Target, large ribosomal subunit protein eL30: MQIDLDKSLRSVMRTGKVLVGTRQAIKASKRGVAKLVIVASNCPGEVKKQIKESNVPVYEFPGMSVDLGPMCGKPFIVSALTILDAGESDIMALARGVQSA

Starting nanobody (numbered sequentially, not by an antibody scheme): EVQLLESGGGEVQPGGSLRLSCAASGFTFSSYSMSWYRQAPGKQREWVSIIFIGGLTRYAESVKGRFTISRDNAKNTLYLQMSSLRAEDTAVYYCARGDPLKLGYDSPDYVDYWGQGTLVTVKP

Predicted structure:
């Protein structure tokens, strides 16, 4: 992995189109508009399974949802973050490493 | 009133170790990310390390592998274990509380409260 995840997250939150929450992640994935979903390490396995079934790359953030929220500049817990448009961020590099075989 | 009081600074030889402590009071310690910053004479204050509420840690590249941040929520205390110290580590070290509503955890703008600082001097 060649990106600085923290800087990439700041950039996509500032310049991209991003949805917050597990329900929004599943919904966007089923509708075919999600490019990448980032999940906290404690995100329920069923959520990850549904997103992967829609052929959307899932990257597991190496931290719990209580830390992913603040990392994204949110004062609340974030279990899933859905990238619709990366904007100026290099965050989509994560999709290359986690696409299903 | 929020108070952050650093201790554990002193003089050390290159390659040596020190452990800094920060005693916190006046707020719910376990609900905040906590950071260390440092300021060498004539330089801007720079971020050293952060520990988040859930235990995730991050380090400035210059200290990665040599410094370890930790916290003890039962004692309301933040720690920085410094090893393999170098002359460029000489600085006043500050305990800092992060503002969860701000972005850029590695910037002083992230901080809403600062400690008084403790001096670390690494000879030659």
């Amino acid at each position: 992995m060649q990106i600085d995840l923290d800087k990439s997250l700041r950039s996509v939150m500032r310049t991209g189109k991003v949805l917050v929450g597990t329900r929004q992640a599943i919904k966007a994935s089923k509708r075919g508009v999600a490019k990448l979903v980032i999940v906290a390490s404690n995100c329920p396995g069923e959520v990850k399974k549904q997103i992967k079934e829609s052929n959307v790359p899932v990257y597991e953030f190496p931290g719990m949802s209580v830390d992913l929220g603040p990392m994204c500049g949110k004062p609340f817990i974030v279990s899933a973050l859905t990238i619709l448009d990366a904007g100026e961020s290099d965050i989509m590099a994560l999709a290359r490493g986690v696409q299903s075989a | 009133e929020v108070q952050l009081l650093e201790s554990g600074g002193g003089e050390v030889q290159p390659g040596g170790s020190l452990r800094l402590s920060c005693a916190a009071s006046g707020f719910t310690f376990s609900s905040y990310s906590m950071s260390w910053y440092r300021q060498a004479p004539g330089k801007q204050r720079e971020w050293v390390s952060i520990i988040f509420i859930g235990g995730l840690t991050r380090y400035a590249e210059s200290v990665k592998g040599r410094f370890t941040i930790s916290r003890d929520n039962a004692k309301n205390t933040l720690y920085l274990q410094m090893s393999s110290l170098r002359a460029e580590d000489t600085a006043v070290y500050y305990c800092a509380r992060g503002d969860p509503l701000k972005l850029g955890y590695d910037s002083p703008d992230y901080v809403d409260y600062w400690g008084q600082g403790t001096l670390v001097t690494v000879k030659p």

All structures and effects on binding described here came from computational prediction, not from laboratory measurement.

## Trial 1: Leu101→Asn

Leu101, in the binder's CDR3, only grazed target Pro75. The modeled complex suggested that Leu101→Asn loosened binding relative to the starting design, which remained the baseline. The variant could not be placed reliably on the target, and so faint an original contact did not explain the loss.

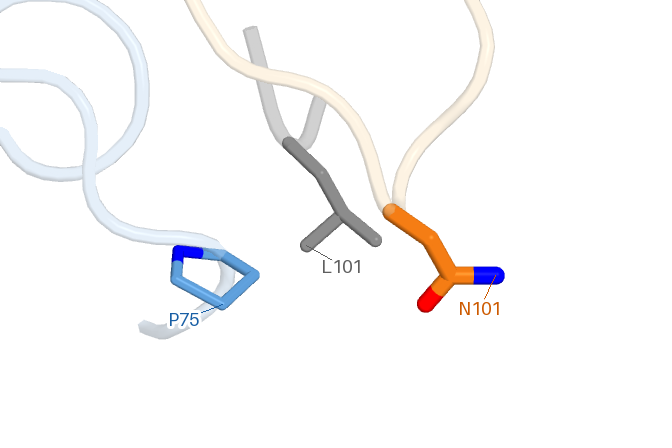
Leu101→Asn beside target Pro75, with the old side chain in gray, the new one in orange and the target in blue. Dashes in these pictures mark polar contacts in a single prediction; some don't hold up in repeat predictions, and the text doesn't count them.

## Trial 2: Ile53→Phe + Leu56→Asn

In CDR2, Ile53 rested on target Val66, and Leu56 on target Phe61 and Asp67. Both also made backbone hydrogen bonds to Asp67. The double mutant was classed as affinity-reducing in the prediction and was dropped. No dependable binding geometry emerged. Extra bulk at 53 or lost hydrophobic packing at 56 could have been responsible.

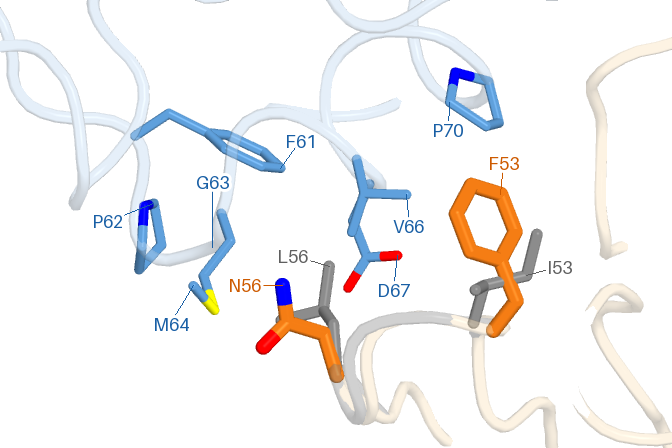
Ile53→Phe + Leu56→Asn overlaid on the baseline pose, near target Phe61, Val66, Asp67 and Pro70.

## Trial 3: Arg58→His + Asp106→Gln

Binder Arg58 (CDR2) lay against target Asp6 and formed a salt bridge with it, while binder Asp106 (CDR3) formed another with target Arg10. Predicted affinity after the two substitutions was reduced, and neither was kept. The new contacts were uncertain, but two largely neutral side chains probably could not replace the charge pairs.

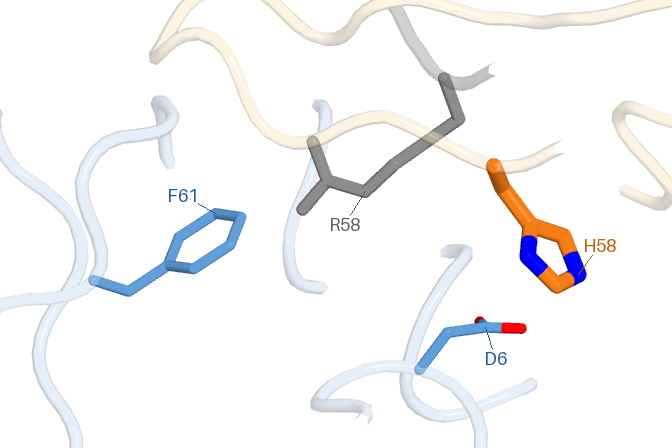
Arg58→His with target Asp6 and Phe61.

## Trial 4: Asp99→Asn + Lys102→Gln

Neither of these CDR3 residues had a consistent contact with the target. The computed binding call for the pair was an improvement, and the variant became the baseline.

Asn99 still had no lasting contact, and Gln102 just brushed target Gly73. The clearer gains were nearby: binder Pro100 now packed against target Pro75, and binder Leu103 against target Arg10 and Cys72. Removing the two charges may have let the loop settle closer, though neither substitution could be credited alone.

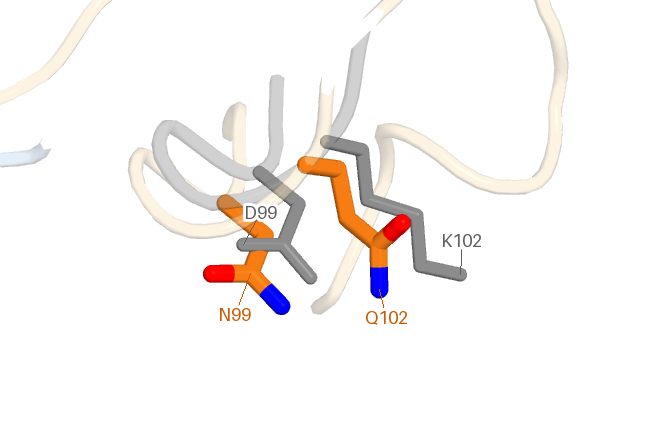
Asp99→Asn + Lys102→Gln, with no target residue near enough to draw.

## Trial 5: Ser33→Tyr

Ser33, in CDR1, did not regularly touch the target. There was reason to expect that Ser33→Tyr made binding much weaker, so serine stayed. The model found no convincing placement. No lost contact explained this, although a large ring might have crowded the neighboring binding loops.

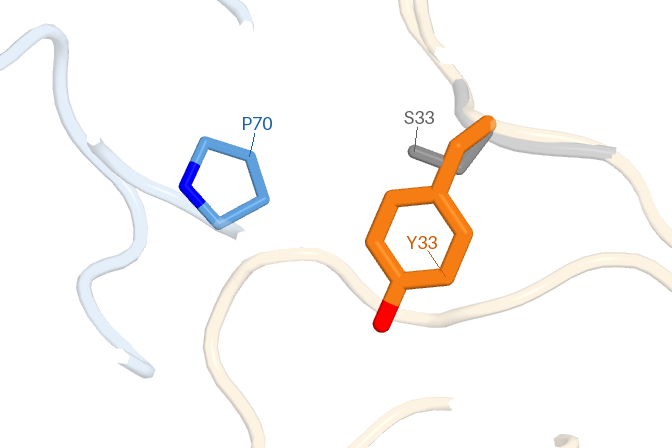
Ser33→Tyr superimposed on the baseline pose, with target Pro70.

## Trial 6: Arg58→Met + Leu103→Trp

Binder Arg58 paired with target Asp6, and binder Leu103 sat against target Arg10, Cys72 and Gly73. Modeling suggested that the substitutions together greatly loosened binding, and both were discarded. The binder's position became uncertain. Methionine could not form the salt bridge and tryptophan may have been too large for the leucine's site, but their effects were not separated.

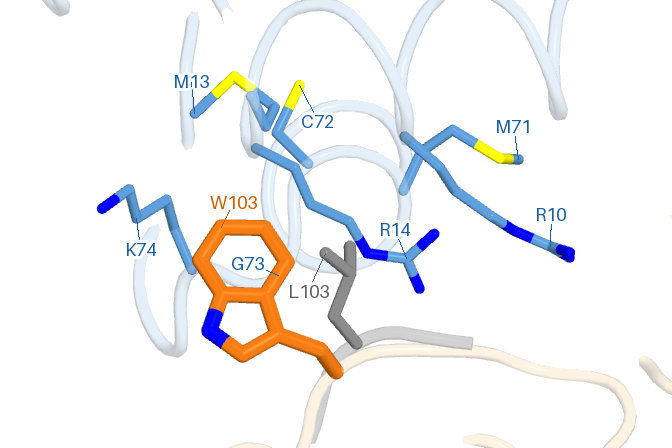
Leu103→Trp overlaid on the baseline pose, among target residues including Arg10, Met13, Arg14, Cys72 and Gly73.

## Trial 7: Tyr105→Gln

Tyr105, in CDR3, hydrogen-bonded to target Asp6 and packed against both Asp6 and Met71. The mutant was predicted to be strongly affinity-reducing, and the baseline stood. No reliable complex was obtained. Glutamine could in principle still hydrogen-bond, but probably lacked the reach and broad aromatic face needed to engage both target residues.

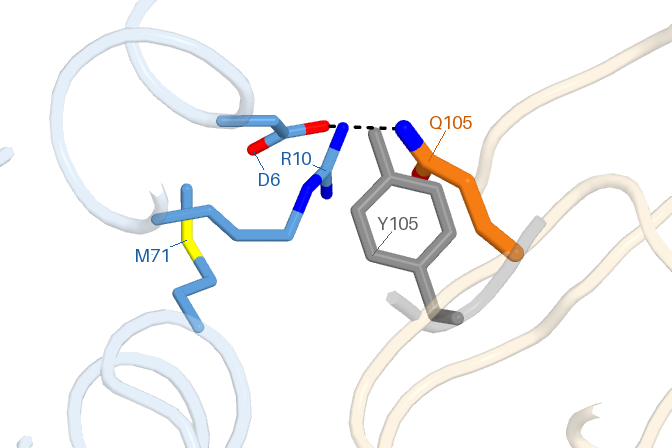
Tyr105→Gln with target Asp6, Arg10 and Met71.

## Trial 8: Gly104→Gln

Gly104, in CDR3, made only a glancing contact with target Arg10. Computed affinity after Gly104→Gln was sharply reduced, so glycine was retained. The variant's contacts could not be assigned. Lying between binder Leu103 and Tyr105, glycine may have supplied the backbone shape or clearance that both needed.

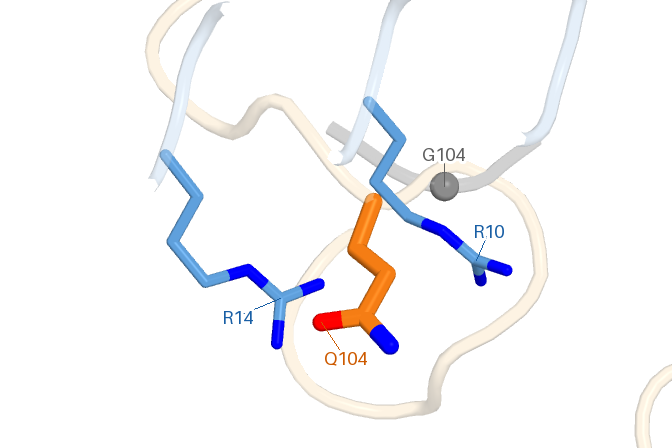
Gly104→Gln with target Arg10 and Arg14.

## Trial 9: Asp106→Glu

Binder Asp106 formed the salt bridge with target Arg10. For Asp106→Glu, the prediction called binding much weakened relative to the baseline, which was left as it was. No trustworthy pose resulted. Since the charge was preserved, the likely problem was the extra methylene group, which could have shifted the carboxylate or disturbed the loop.

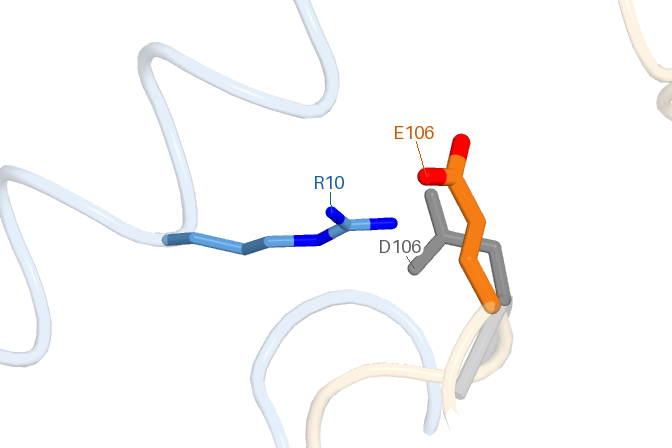
Asp106→Glu laid over the baseline pose, with target Arg10.

## Trial 10: Gln102→Met

Binder Gln102 lightly touched target Gly73. Gln102→Met was expected to make binding far weaker and was not adopted. The model did not settle on a binding mode, and the small original contact offered little explanation. A polar side chain may have suited the conformation of this stretch of CDR3 better.

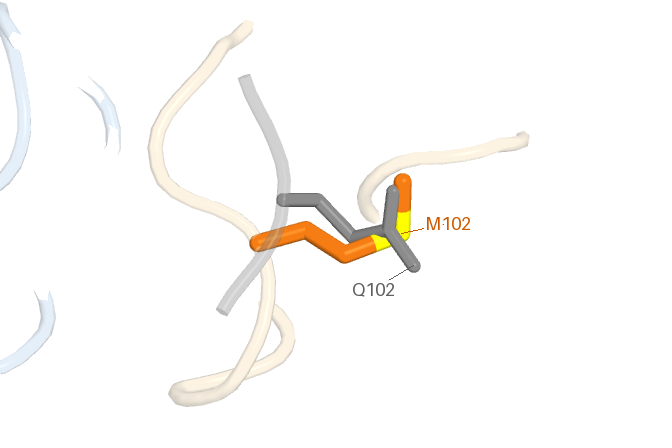
Gln102→Met overlaid on the baseline pose, with no target residue close enough to show.

## Trial 11: Asp106→Trp

The baseline's Asp106 offered a negative charge to target Arg10. The modeled complex suggested that Asp106→Trp loosened binding greatly, and aspartate stayed. The arrangement was too uncertain to read contacts from. Together with the glutamate result, this pointed to a preference for a short acidic side chain.

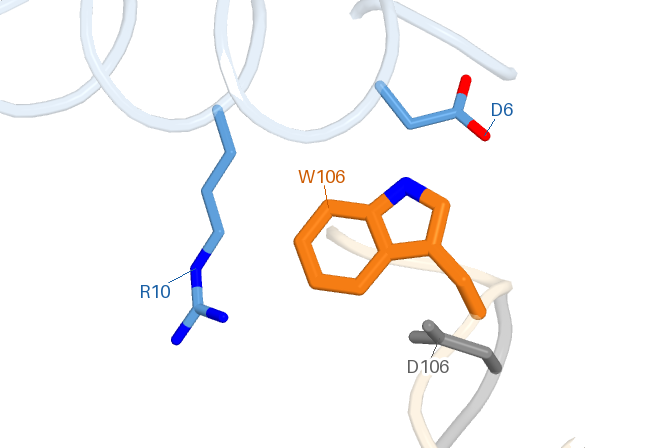
Asp106→Trp with target Asp6 and Arg10.

## Trial 12: Tyr110→Arg

Tyr110, in CDR3, skimmed target Pro70. The prediction classed Tyr110→Arg as strongly affinity-reducing, and it was set aside. The variant had no well-defined position on the target. The marginal contact did not account for this, but tyrosine may have supported the loop's fold, or a positive charge may have been unwelcome near the target's arginines.

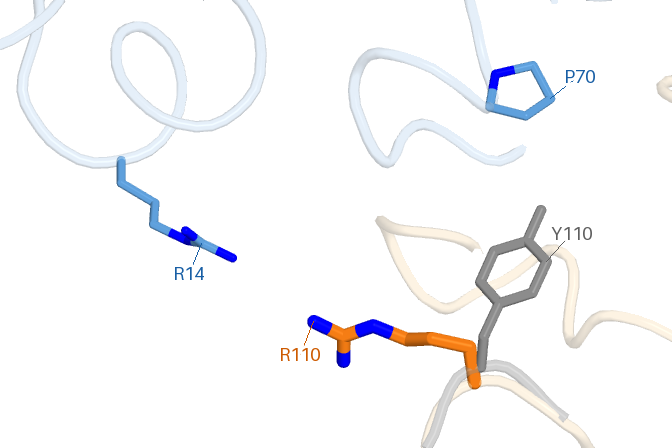
Tyr110→Arg superimposed on the baseline pose, with target Arg14 and Pro70.

## Trial 13: Arg58→Lys

Binder Arg58 held target Asp6 through packing and a salt bridge. Predicted affinity after Arg58→Lys was greatly reduced, so arginine was kept. Lysine's contacts could not be established. Positive charge alone was apparently insufficient, perhaps because arginine's longer reach and flat guanidinium group better matched the carboxylate.

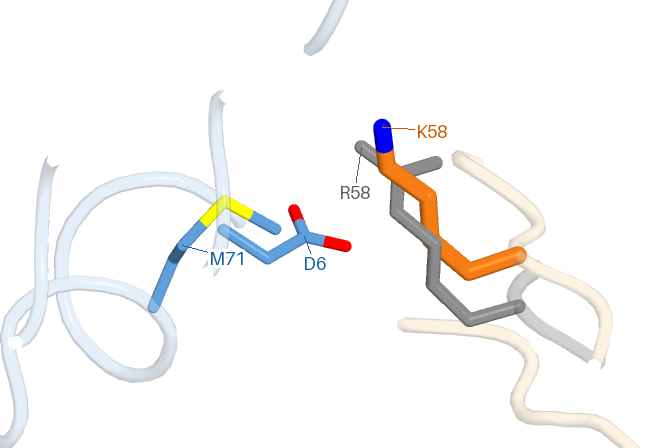
Arg58→Lys with target Asp6 and Met71.

## Trial 14: Gly54→Ala + Arg58→Lys

In CDR2, the backbone of Gly54 hydrogen-bonded to target Asp67, and Arg58 paired with target Asp6. The computed call was binding much weakened relative to the baseline, and neither substitution was carried forward. No credible pose was found. Arg58→Lys had already caused a large predicted loss alone, so the alanine's effect could not be judged.

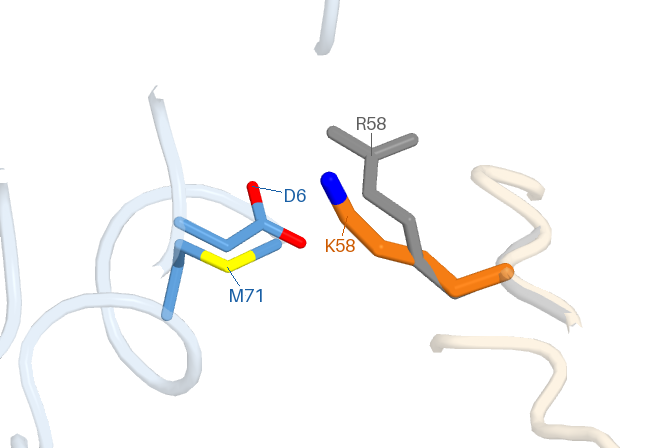
Arg58→Lys in the double mutant, overlaid on the baseline pose, with target Asp6 and Met71.

## Trial 15: Gly54→Ala + Leu101→Phe

Binder Gly54 made its backbone hydrogen bond to target Asp67, and in this baseline binder Leu101 leaned on target Pro75. There was reason to expect much weaker binding from the pair, which was dropped. The interface could not be modeled reliably. A methyl group at 54, a ring at 101 or both might have caused crowding.

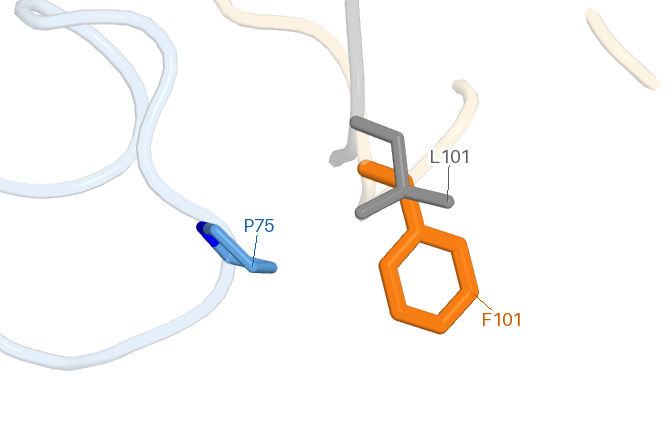
Leu101→Phe laid over the baseline pose, with target Pro75.

## Trial 16: Gly54→Phe

Binder Gly54 met target Asp67 through its backbone. Modeling suggested that Gly54→Phe left binding far looser than in the baseline, so glycine remained. No clear placement emerged. This single substitution implied that CDR2 needed either the close approach or the backbone freedom that glycine allowed.

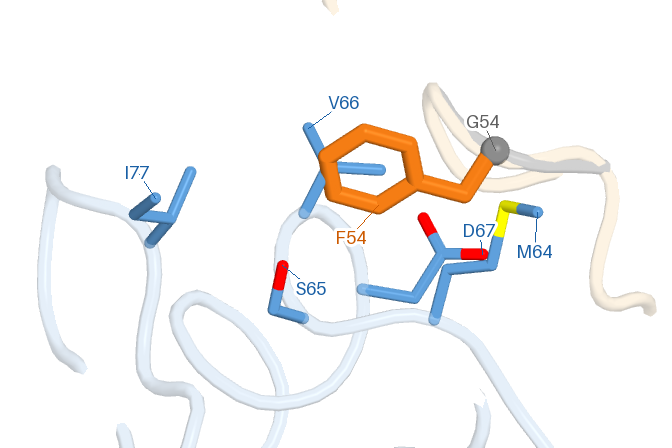
Gly54→Phe overlaid on the baseline pose, with target Met64, Ser65, Val66, Asp67 and Ile77.

## Trial 17: Leu101→Ser

Binder Leu101 packed against target Pro75. The Leu101→Ser mutant was predicted to be affinity-enhancing and became the baseline, retaining Asn99 and Gln102.

Ser101 only grazed target Gly73 and Pro75, so its contacts did not explain the gain. A smaller side chain may have eased the fit of CDR3 against this target loop. Polarity alone seemed an unlikely reason, since asparagine had fared worse here, albeit in the starting background.

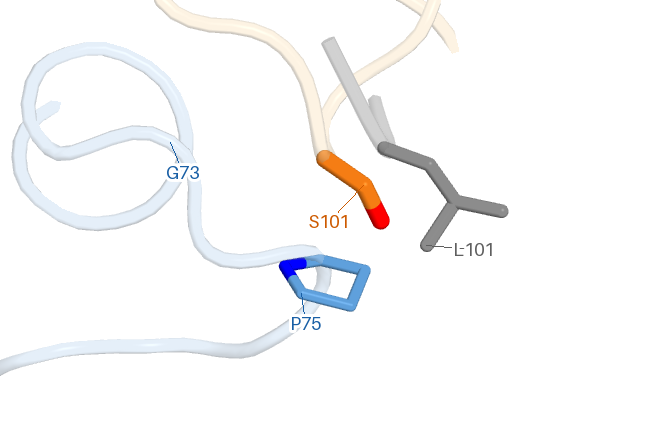
Leu101→Ser with target Gly73 and Pro75.

## Trial 18: Ile53→Pro

Binder Ile53 lay against target Val66 and made a backbone hydrogen bond to target Asp67. Predicted affinity after Ile53→Pro was improved, and the substitution joined the baseline.

Pro53 packed against target Pro70 instead. The hydrogen bond from position 53 was gone, consistent with proline's lack of an amide hydrogen, and binder Leu56 also lost its backbone bond to Asp67. The new packing and a stiffer CDR2 may have outweighed those losses.

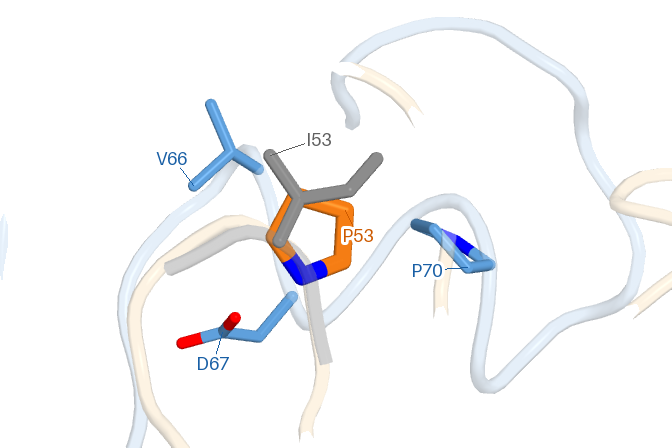
Ile53→Pro with target Val66, Asp67 and Pro70.

## Trial 19: Gly54→Val + Gln102→Leu

Binder Gly54 still hydrogen-bonded to target Asp67, while binder Gln102 brushed target Pro70 and Gly73. The prediction called binding greatly weakened by the pair, and the baseline stood. The variant's pose was unresolved. Either substitution could have contributed, since added bulk at 54 and a hydrophobic residue at 102 had each been unfavorable alone.

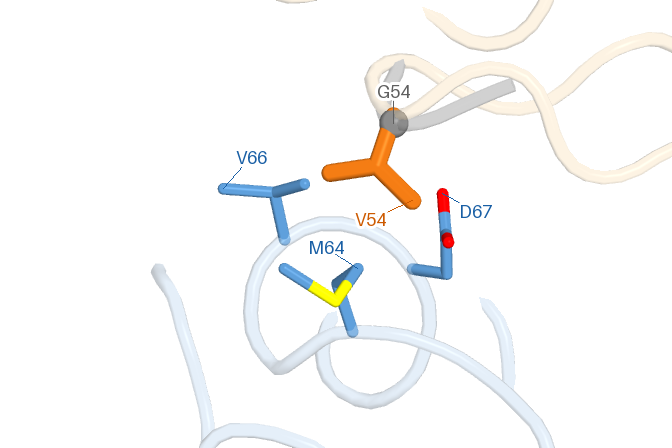
Gly54→Val superimposed on the baseline pose, with target Met64, Val66 and Asp67.

## The resulting design

The best design came from trial 18 and carried Ile53→Pro + Asp99→Asn + Leu101→Ser + Lys102→Gln. It was predicted to bind far better than the starting nanobody, and its interface was modeled with confidence.

Final sequence: EVQLLESGGGEVQPGGSLRLSCAASGFTFSSYSMSWYRQAPGKQREWVSIIFPGGLTRYAESVKGRFTISRDNAKNTLYLQMSSLRAEDTAVYYCARGNPSQLGYDSPDYVDYWGQGTLVTVKP

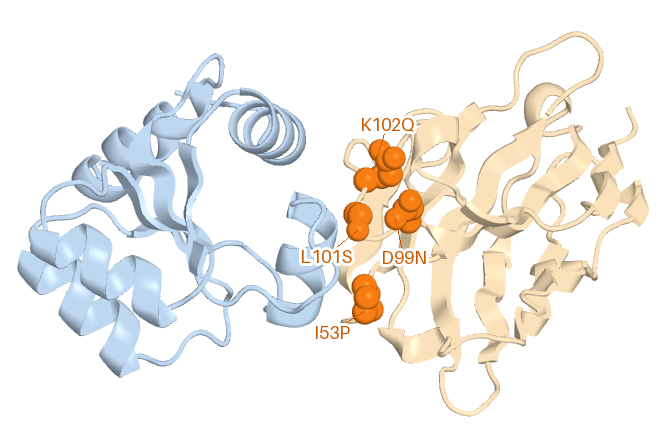
The whole final complex, with the target in pale blue, the binder in pale orange and the side chains that differ from the start as orange spheres.

## What the predictions favored for this target

In CDR2, the predictions favored hydrophobic packing around a backbone hydrogen bond from Gly54 to target Asp67. Binder Phe52 covered target Asp67, Pro70 and Met71, Pro53 met target Pro70, and Leu56 lay on target Phe61 and Asp67.

In CDR3, the aliphatic Leu103 nestled among target Arg10, Met13, Arg14, Cys72 and Gly73, while the aromatic Tyr105 spanned target Asp6 and Met71. Binder Pro100 packed against target Pro75 and shared a backbone-to-backbone hydrogen bond with target Lys74. Beside these contacts, the favored residues were neutral and polar: serine at 101, and asparagine at 99 together with glutamine at 102.

Two salt bridges completed the interface, binder Arg58 to target Asp6 and binder Asp106 to target Arg10. Both appeared to depend on shape as well as charge, so even lysine at 58 and glutamate at 106 were substitutions to avoid. The predictions also disfavored bulky replacements for Ser33, Gly54 and Gly104, methionine at 102, glutamine at 105 and arginine at 110. Overall, they favored preserving the main contacts and adjusting the loop residues next to them.